# Mutating a nanobody against a BTB domain-containing protein

Target, a BTB domain-containing protein from Cucujiformia (possibly one domain of it): MSGCDFPSVVELNIGGVLYTTSLKTLTSHPDSQLHAIFTGREPITQDAKGRYFLDRDGVLFRYVLDFLRDGTVVLPECFRERERLRREAEKYLLPGLVEAISSESRSRGPGSITVGVKNQIKN

Starting nanobody (VHH): QVQLVESGGGLVRTGGSLRLSCAASGSDVLIIAAKWYRQAPGLQREWIATIFLDDGVEYASSVEGRFTGSRENEETVYLYLNNLEPEDTAVYYCEVTLLNYPNTYWGQGTQVTVSS

Predicted complex (target, then binder):
Amino acid sequence: MSGCDFPSVVELNIGGVLYTTSLKTLTSHPDSQLHAIFTGREPITQDAKGRYFLDRDGVLFRYVLDFLRDGTVVLPECFRERERLRREAEKYLLPGLVEAISSESRSRGPGSITVGVKNQIKN
Amino acid sequence: QVQLVESGGGLVRTGGSLRLSCAASGSDVLIIAAKWYRQAPGLQREWIATIFLDDGVEYASSVEGRFTGSRENEETVYLYLNNLEPEDTAVYYCEVTLLNYPNTYWGQGTQVTVSS
């Protein structure tokens, strides 16, 4: 019962880093882990203040959330956490994000380049 | 074309064990996660375990300590069902997320029946 009635604005605690986002954003990718959680199909723990808690890297979660919001990710120049971010994307079951990280590392120089879902739709 | 097959179900007595298998076949398949669900008649489908590419496994509290998930290789995962009880009777389903495919794939299900 509790998992079926999430608020439209969701307070998250990801490894101690706090986020606020919409339920629509969290459920934007039907095959993702966050969709499974925030549609009530899988359980989630709340912290002492009632925020929904995931024991994951909270700093890297900003890129996961960017991908959910925009369908793309922009990584800083000289970003050194690609493999760790890839592992986070795998844990959230976002193969589109896994591909976006890999494509940017293979096909781009040192500058920041946006690799969007639209650039990959014709595959 | 990707195909996903669950197998290993059957009839066992209370306290018995089974090994369920979930195997993907197709071009360039790599399971990044396999989720096990079960559905008893008249009930909603229940998530029970997720097996990840890094061999990490998460379990529902209802099965933790009794069920064990493992990855055999890039195309196959197992779910070991131990100390089975009549309330574990259900059709067990596997849903896989594949690295090179945008959608998930489901198998047909495998029946597990636990008799007293």

The target's site combined helix residues Q33, A36, R86, E90, K91, P95 and V98 with loop residues D31, R41, E42, P43 and L93. The starting nanobody met its charged side chains through K35, D54 and T104, while A33, W47, F52, T97 and L99 supplied packing. Numbering runs sequentially along each chain, rather than by an antibody scheme.

All structures and changes in binding here were predicted by computer, and none was measured. Each step mutated the parent, the best nanobody up to that point.

## 1. T50H

T50H, in CDR2, made the modelled interaction much weaker. T50 had only grazed the target's E42, and the variant could not be placed reliably. A bulky imidazole ring may not fit where the small threonine sat.

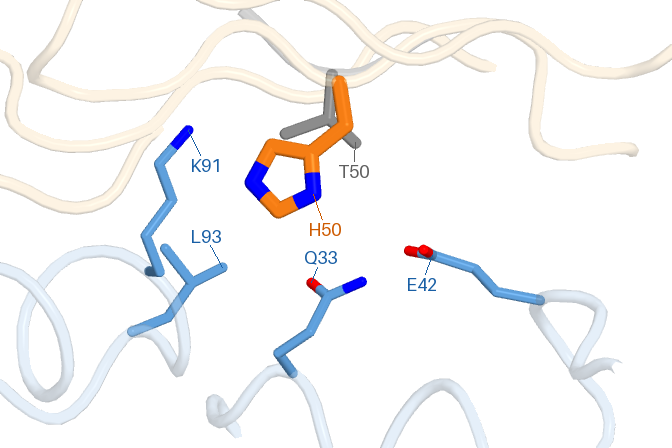
T50H near target Q33, E42, K91 and L93, with the old side chain gray, the new one orange and target residues blue. The close-ups each come from a single predicted structure, whose polar contacts are dashed; only those that persist from model to model count as bonds in the text.

## 2. D54N

With D54N in CDR2, the modelled interaction weakened sharply. D54 had formed a salt bridge with target K91, and the variant's pose was uncertain. Asparagine has a similar shape but no charge, suggesting that this parent relied on the charge pairing.

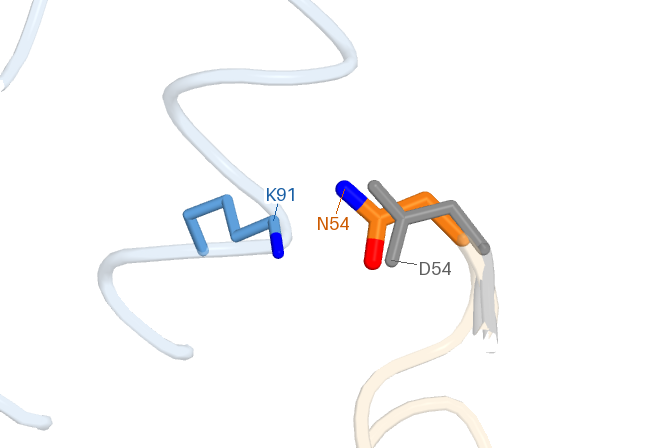
D54N beside target K91.

## 3. I32E

The CDR1 mutation I32E gave a far weaker modelled interaction. I32 had lightly touched target E90, and no dependable pose emerged for the variant. A carboxylate there would plausibly be repelled by E90 and suit the nearby hydrophobic residues poorly.

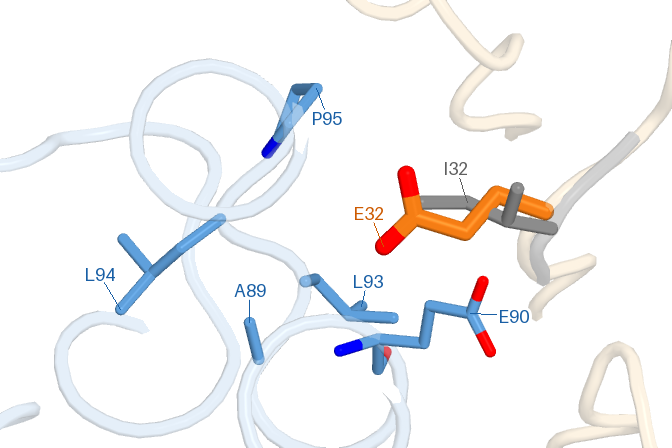
I32E with target E90, L93 and P95.

## 4. L53Q

L53Q, in CDR2, greatly weakened the modelled interaction. L53 had only brushed target E90, and the variant's placement was unclear. So slight a contact does not explain the loss, though leucine may have helped shape the loop.

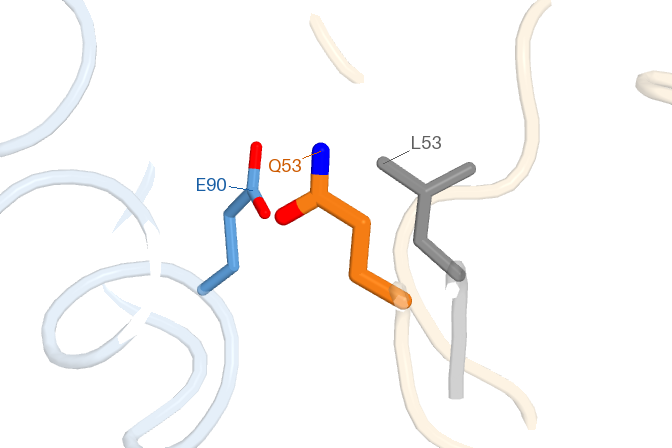
L53Q next to target E90.

## 5. F52Y

The modelled interaction got weaker with F52Y in CDR2. F52 had rested against target K91 and L93, whereas the tyrosine variant had no trustworthy pose. The added hydroxyl may be hard to accommodate against these largely nonpolar surfaces.

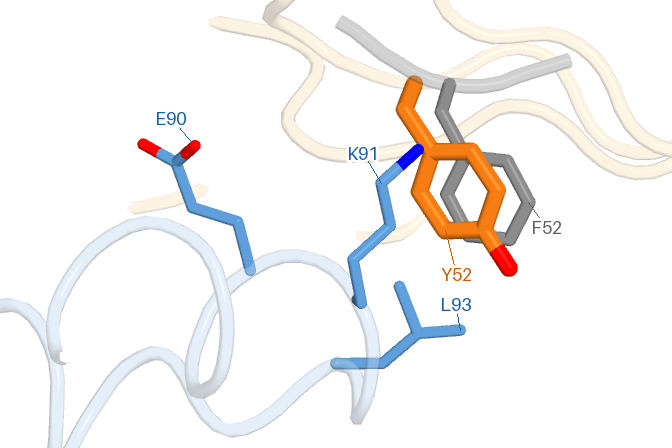
F52Y with target E90, K91 and L93.

## 6. L98I

L98I, in CDR3, left the modelled interaction much weaker. L98 had made only marginal contact with target P95, and the variant's pose was unresolved. The contacts offer little explanation, but branching closer to the backbone might disturb the loop.

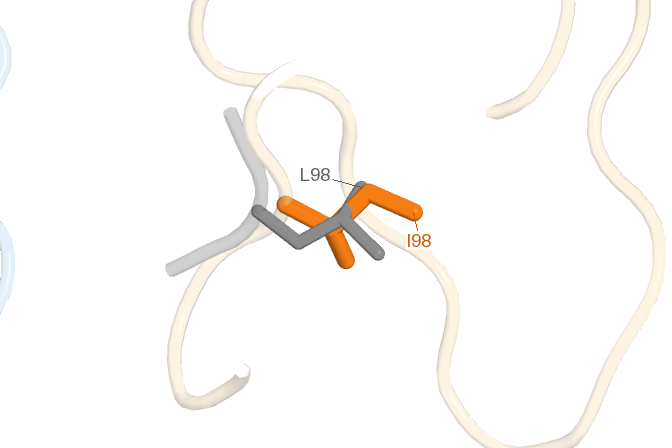
L98I, with no target residue close enough to be drawn.

## 7. K35R

After K35R in CDR1, the modelled interaction was far weaker. K35 had hydrogen-bonded to target Q33 and formed a salt bridge with E42. Arginine kept the charge yet yielded no reliable pose, so the size and geometry of lysine probably mattered too.

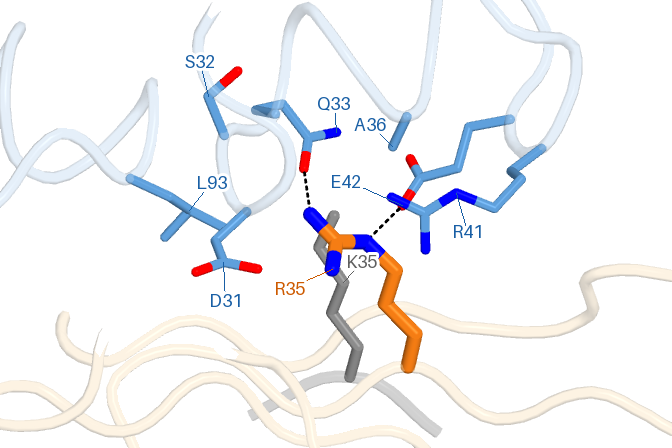
K35R among target D31, Q33, R41 and E42.

## 8. T104K

T104K, in CDR3, weakened the modelled interaction severely. T104 had lain against target D31 and hydrogen-bonded to it. Although lysine could in principle pair with that aspartate, the variant could not be positioned with confidence. The spot may favor a short polar side chain.

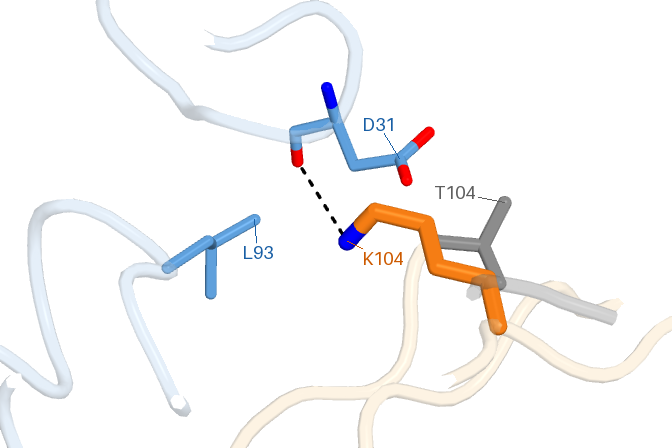
T104K near target D31 and L93.

## 9. T104N

T104N, at the same CDR3 position, made the modelled interaction stronger. Like threonine, N104 lay against target D31, but its hydrogen bonds now involved the backbone of each partner. Elsewhere, the nanobody's E95 gained a salt bridge with target R41, and T97 packed against L93. The compact amide may have seated CDR3 better. This variant became the parent.

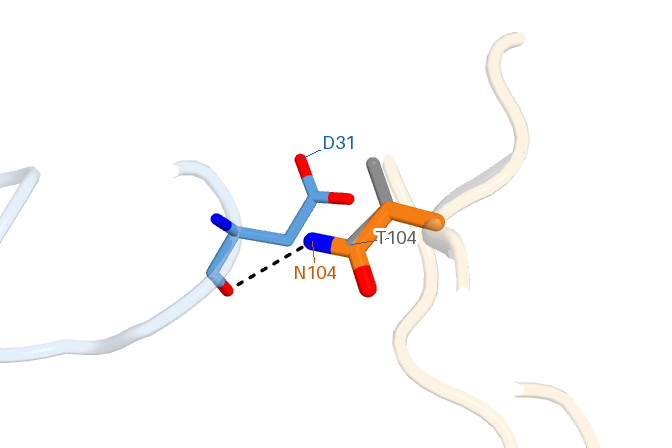
T104N beside target D31.

## 10. L99R

The modelled interaction became much weaker with L99R in CDR3. L99 had packed against target V98. R99 instead formed a salt bridge with E90, while the bridge from nanobody E95 to target R41 disappeared. The new charge pair apparently could not make up for those losses.

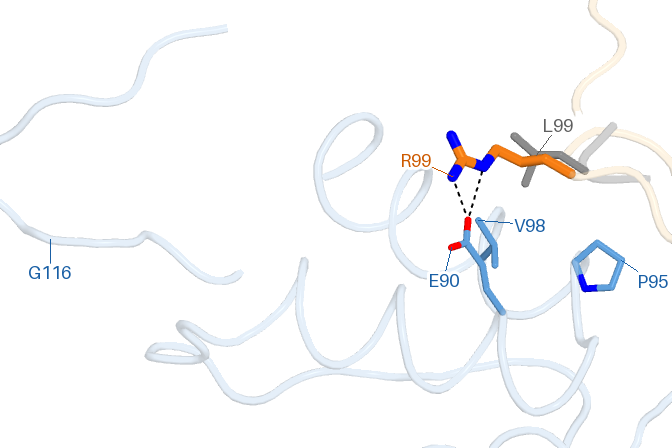
L99R with target E90, P95 and V98.

## 11. I32M and T97S

Together, I32M in CDR1 and T97S in CDR3 gave a far weaker modelled interaction. Where I32 had grazed target E90, M32 packed against E90, L93 and P95. S97, lacking threonine's methyl group, kept the contact with L93 but lost P95. That loss may have mattered, although neither mutation was tested alone.

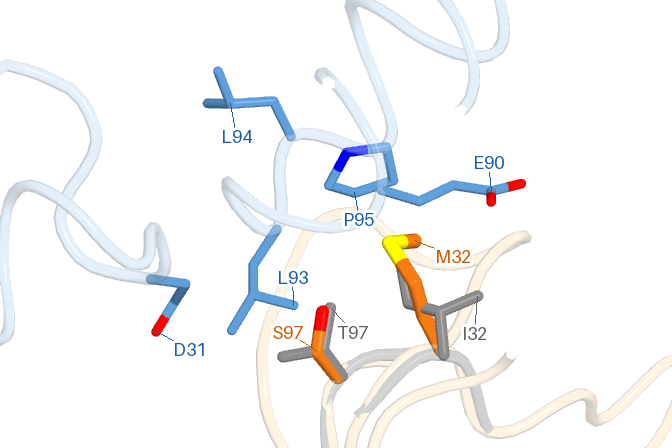
I32M and T97S near target E90, L93 and P95.

## 12. K35N

K35N, in CDR1, sharply weakened the modelled interaction. K35 had hydrogen-bonded to target Q33 and both packed and paired with E42, and the variant had no dependable pose. Asparagine is shorter and neutral, so this result and K35R together suggest a need for both lysine's charge and its shape.

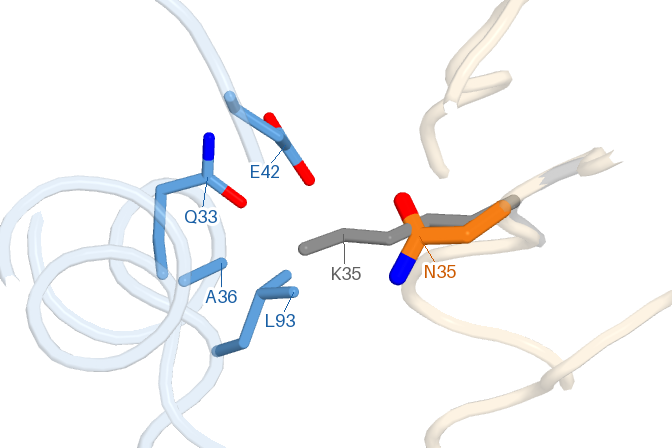
K35N with target Q33, A36, E42 and L93.

## 13. G56D

With G56D in CDR2, the modelled interaction grew stronger. G56 had made no lasting contact, whereas D56 formed a salt bridge with target K91, already the partner of nanobody D54. More negative charge around that lysine is the likely reason. The parent now carried T104N and G56D.

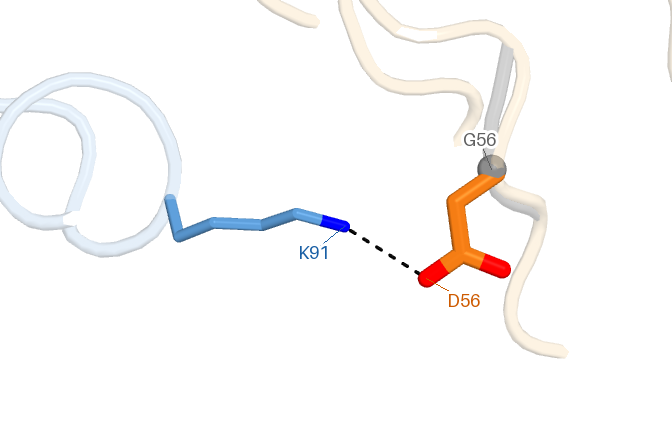
G56D beside target K91.

## 14. S27G and D54E

S27G in CDR1 and D54E in CDR2 left the modelled interaction essentially unchanged. Position 27 had no steady contact before or after. The longer E54 lost the salt bridge to target K91, but nanobody E58 formed one, and I32 packed against target E90. With D56 also present, other acids may have covered for D54, as they evidently did not in step 2. Neither mutation was kept.

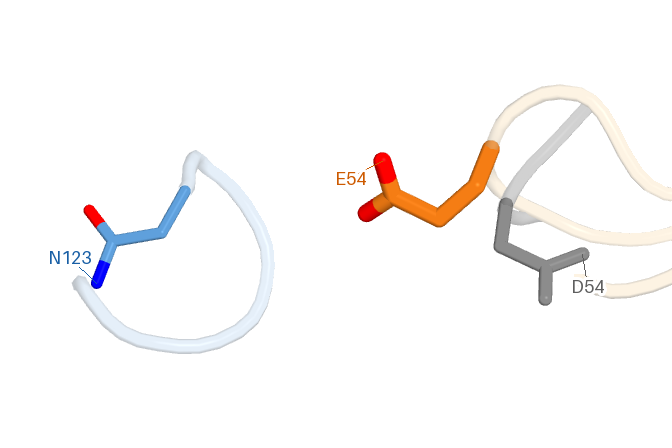
D54E with target N123.

## 15. K35H and N103D

Combining K35H in CDR1 with N103D in CDR3 made the modelled interaction much weaker. K35 had engaged target Q33 and E42, N103 had just touched D31, and the variant's pose was uncertain. Histidine is shorter than lysine and mostly neutral, while D103 could be repelled by D31. Either or both might be responsible.

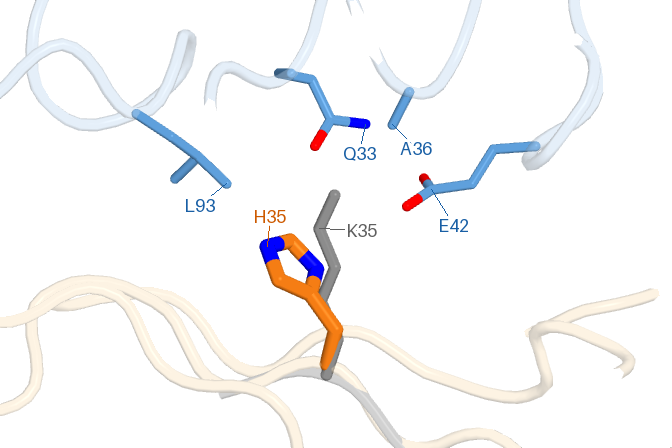
K35H near target Q33, A36, E42 and L93.

## 16. A33G and Y101R

A33G in CDR1 and Y101R in CDR3 strengthened the modelled interaction. A33 had packed against target L93, which G33 only grazed, and the nanobody's I32 and F52 gained packing there. R101, like the tyrosine, merely brushed target P95. Nanobody K35 lost its packing against target E42, and E58 came close to that like charge.

Removing the methyl group may have let neighboring residues settle around L93, but the effects of the mutations cannot be separated. Both entered the parent.

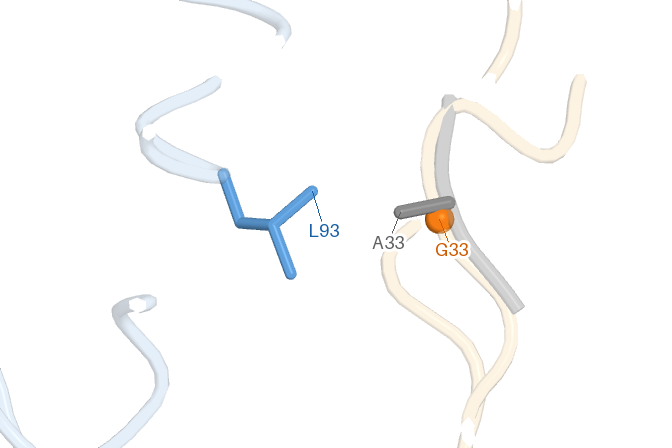
A33G next to target L93.

## 17. E58H

The CDR2 mutation E58H gave a stronger modelled interaction. E58 had sat near the target's negatively charged E42, whereas H58 made no steady contact. Nanobody T50 gained a hydrogen bond to E42 and F52 packed against target Q33, though I32 lost its packing against P95. Relief of charge repulsion plausibly explains the gain, and the mutation was kept.

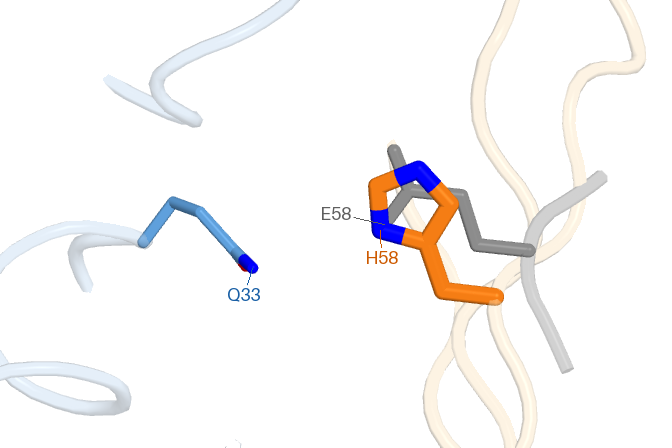
E58H with target Q33.

## The final design and what the target wants

The best design carried A33G, G56D, E58H, Y101R and T104N. Its modelled interaction was much stronger than that of the starting nanobody, and its interface was predicted with confidence.

Final nanobody: QVQLVESGGGLVRTGGSLRLSCAASGSDVLIIGAKWYRQAPGLQREWIATIFLDDDVHYASSVEGRFTGSRENEETVYLYLNNLEPEDTAVYYCEVTLLNRPNNYWGQGTQVTVSS

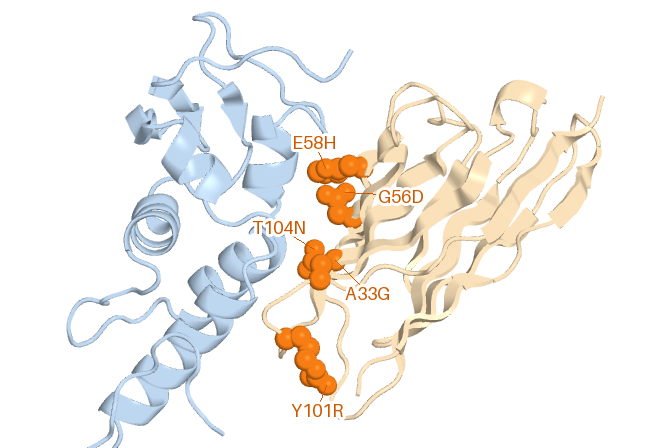
The final complex, with the target pale blue, the nanobody pale orange and the side chains that differ from the start as orange spheres.

The predictions favored lysine at nanobody position 35, linking target Q33 and E42, with W47 and the small T50 also hydrogen-bonding to E42. They favored aspartates at 54 and 56 facing target K91, and a short amide at 104 against target D31. The nanobody's I32, T97 and L99 covered the target's hydrophobic L93, P95 and V98, while F52 packed against Q33 and K91, L53 against E90, and Y37 against R41. Glycine at 33 and arginine at 101 were supported only as a pair.

The predictions argued against acids at 32 or 58, near target E90 and E42, and against long positive side chains at 99 or 104. Nanobody E95 remained near target D31, a like-charge pairing that went untested. Even conservative replacements of K35, F52 and L98 weakened predicted binding, so a close fit appeared to matter as much as complementary charge.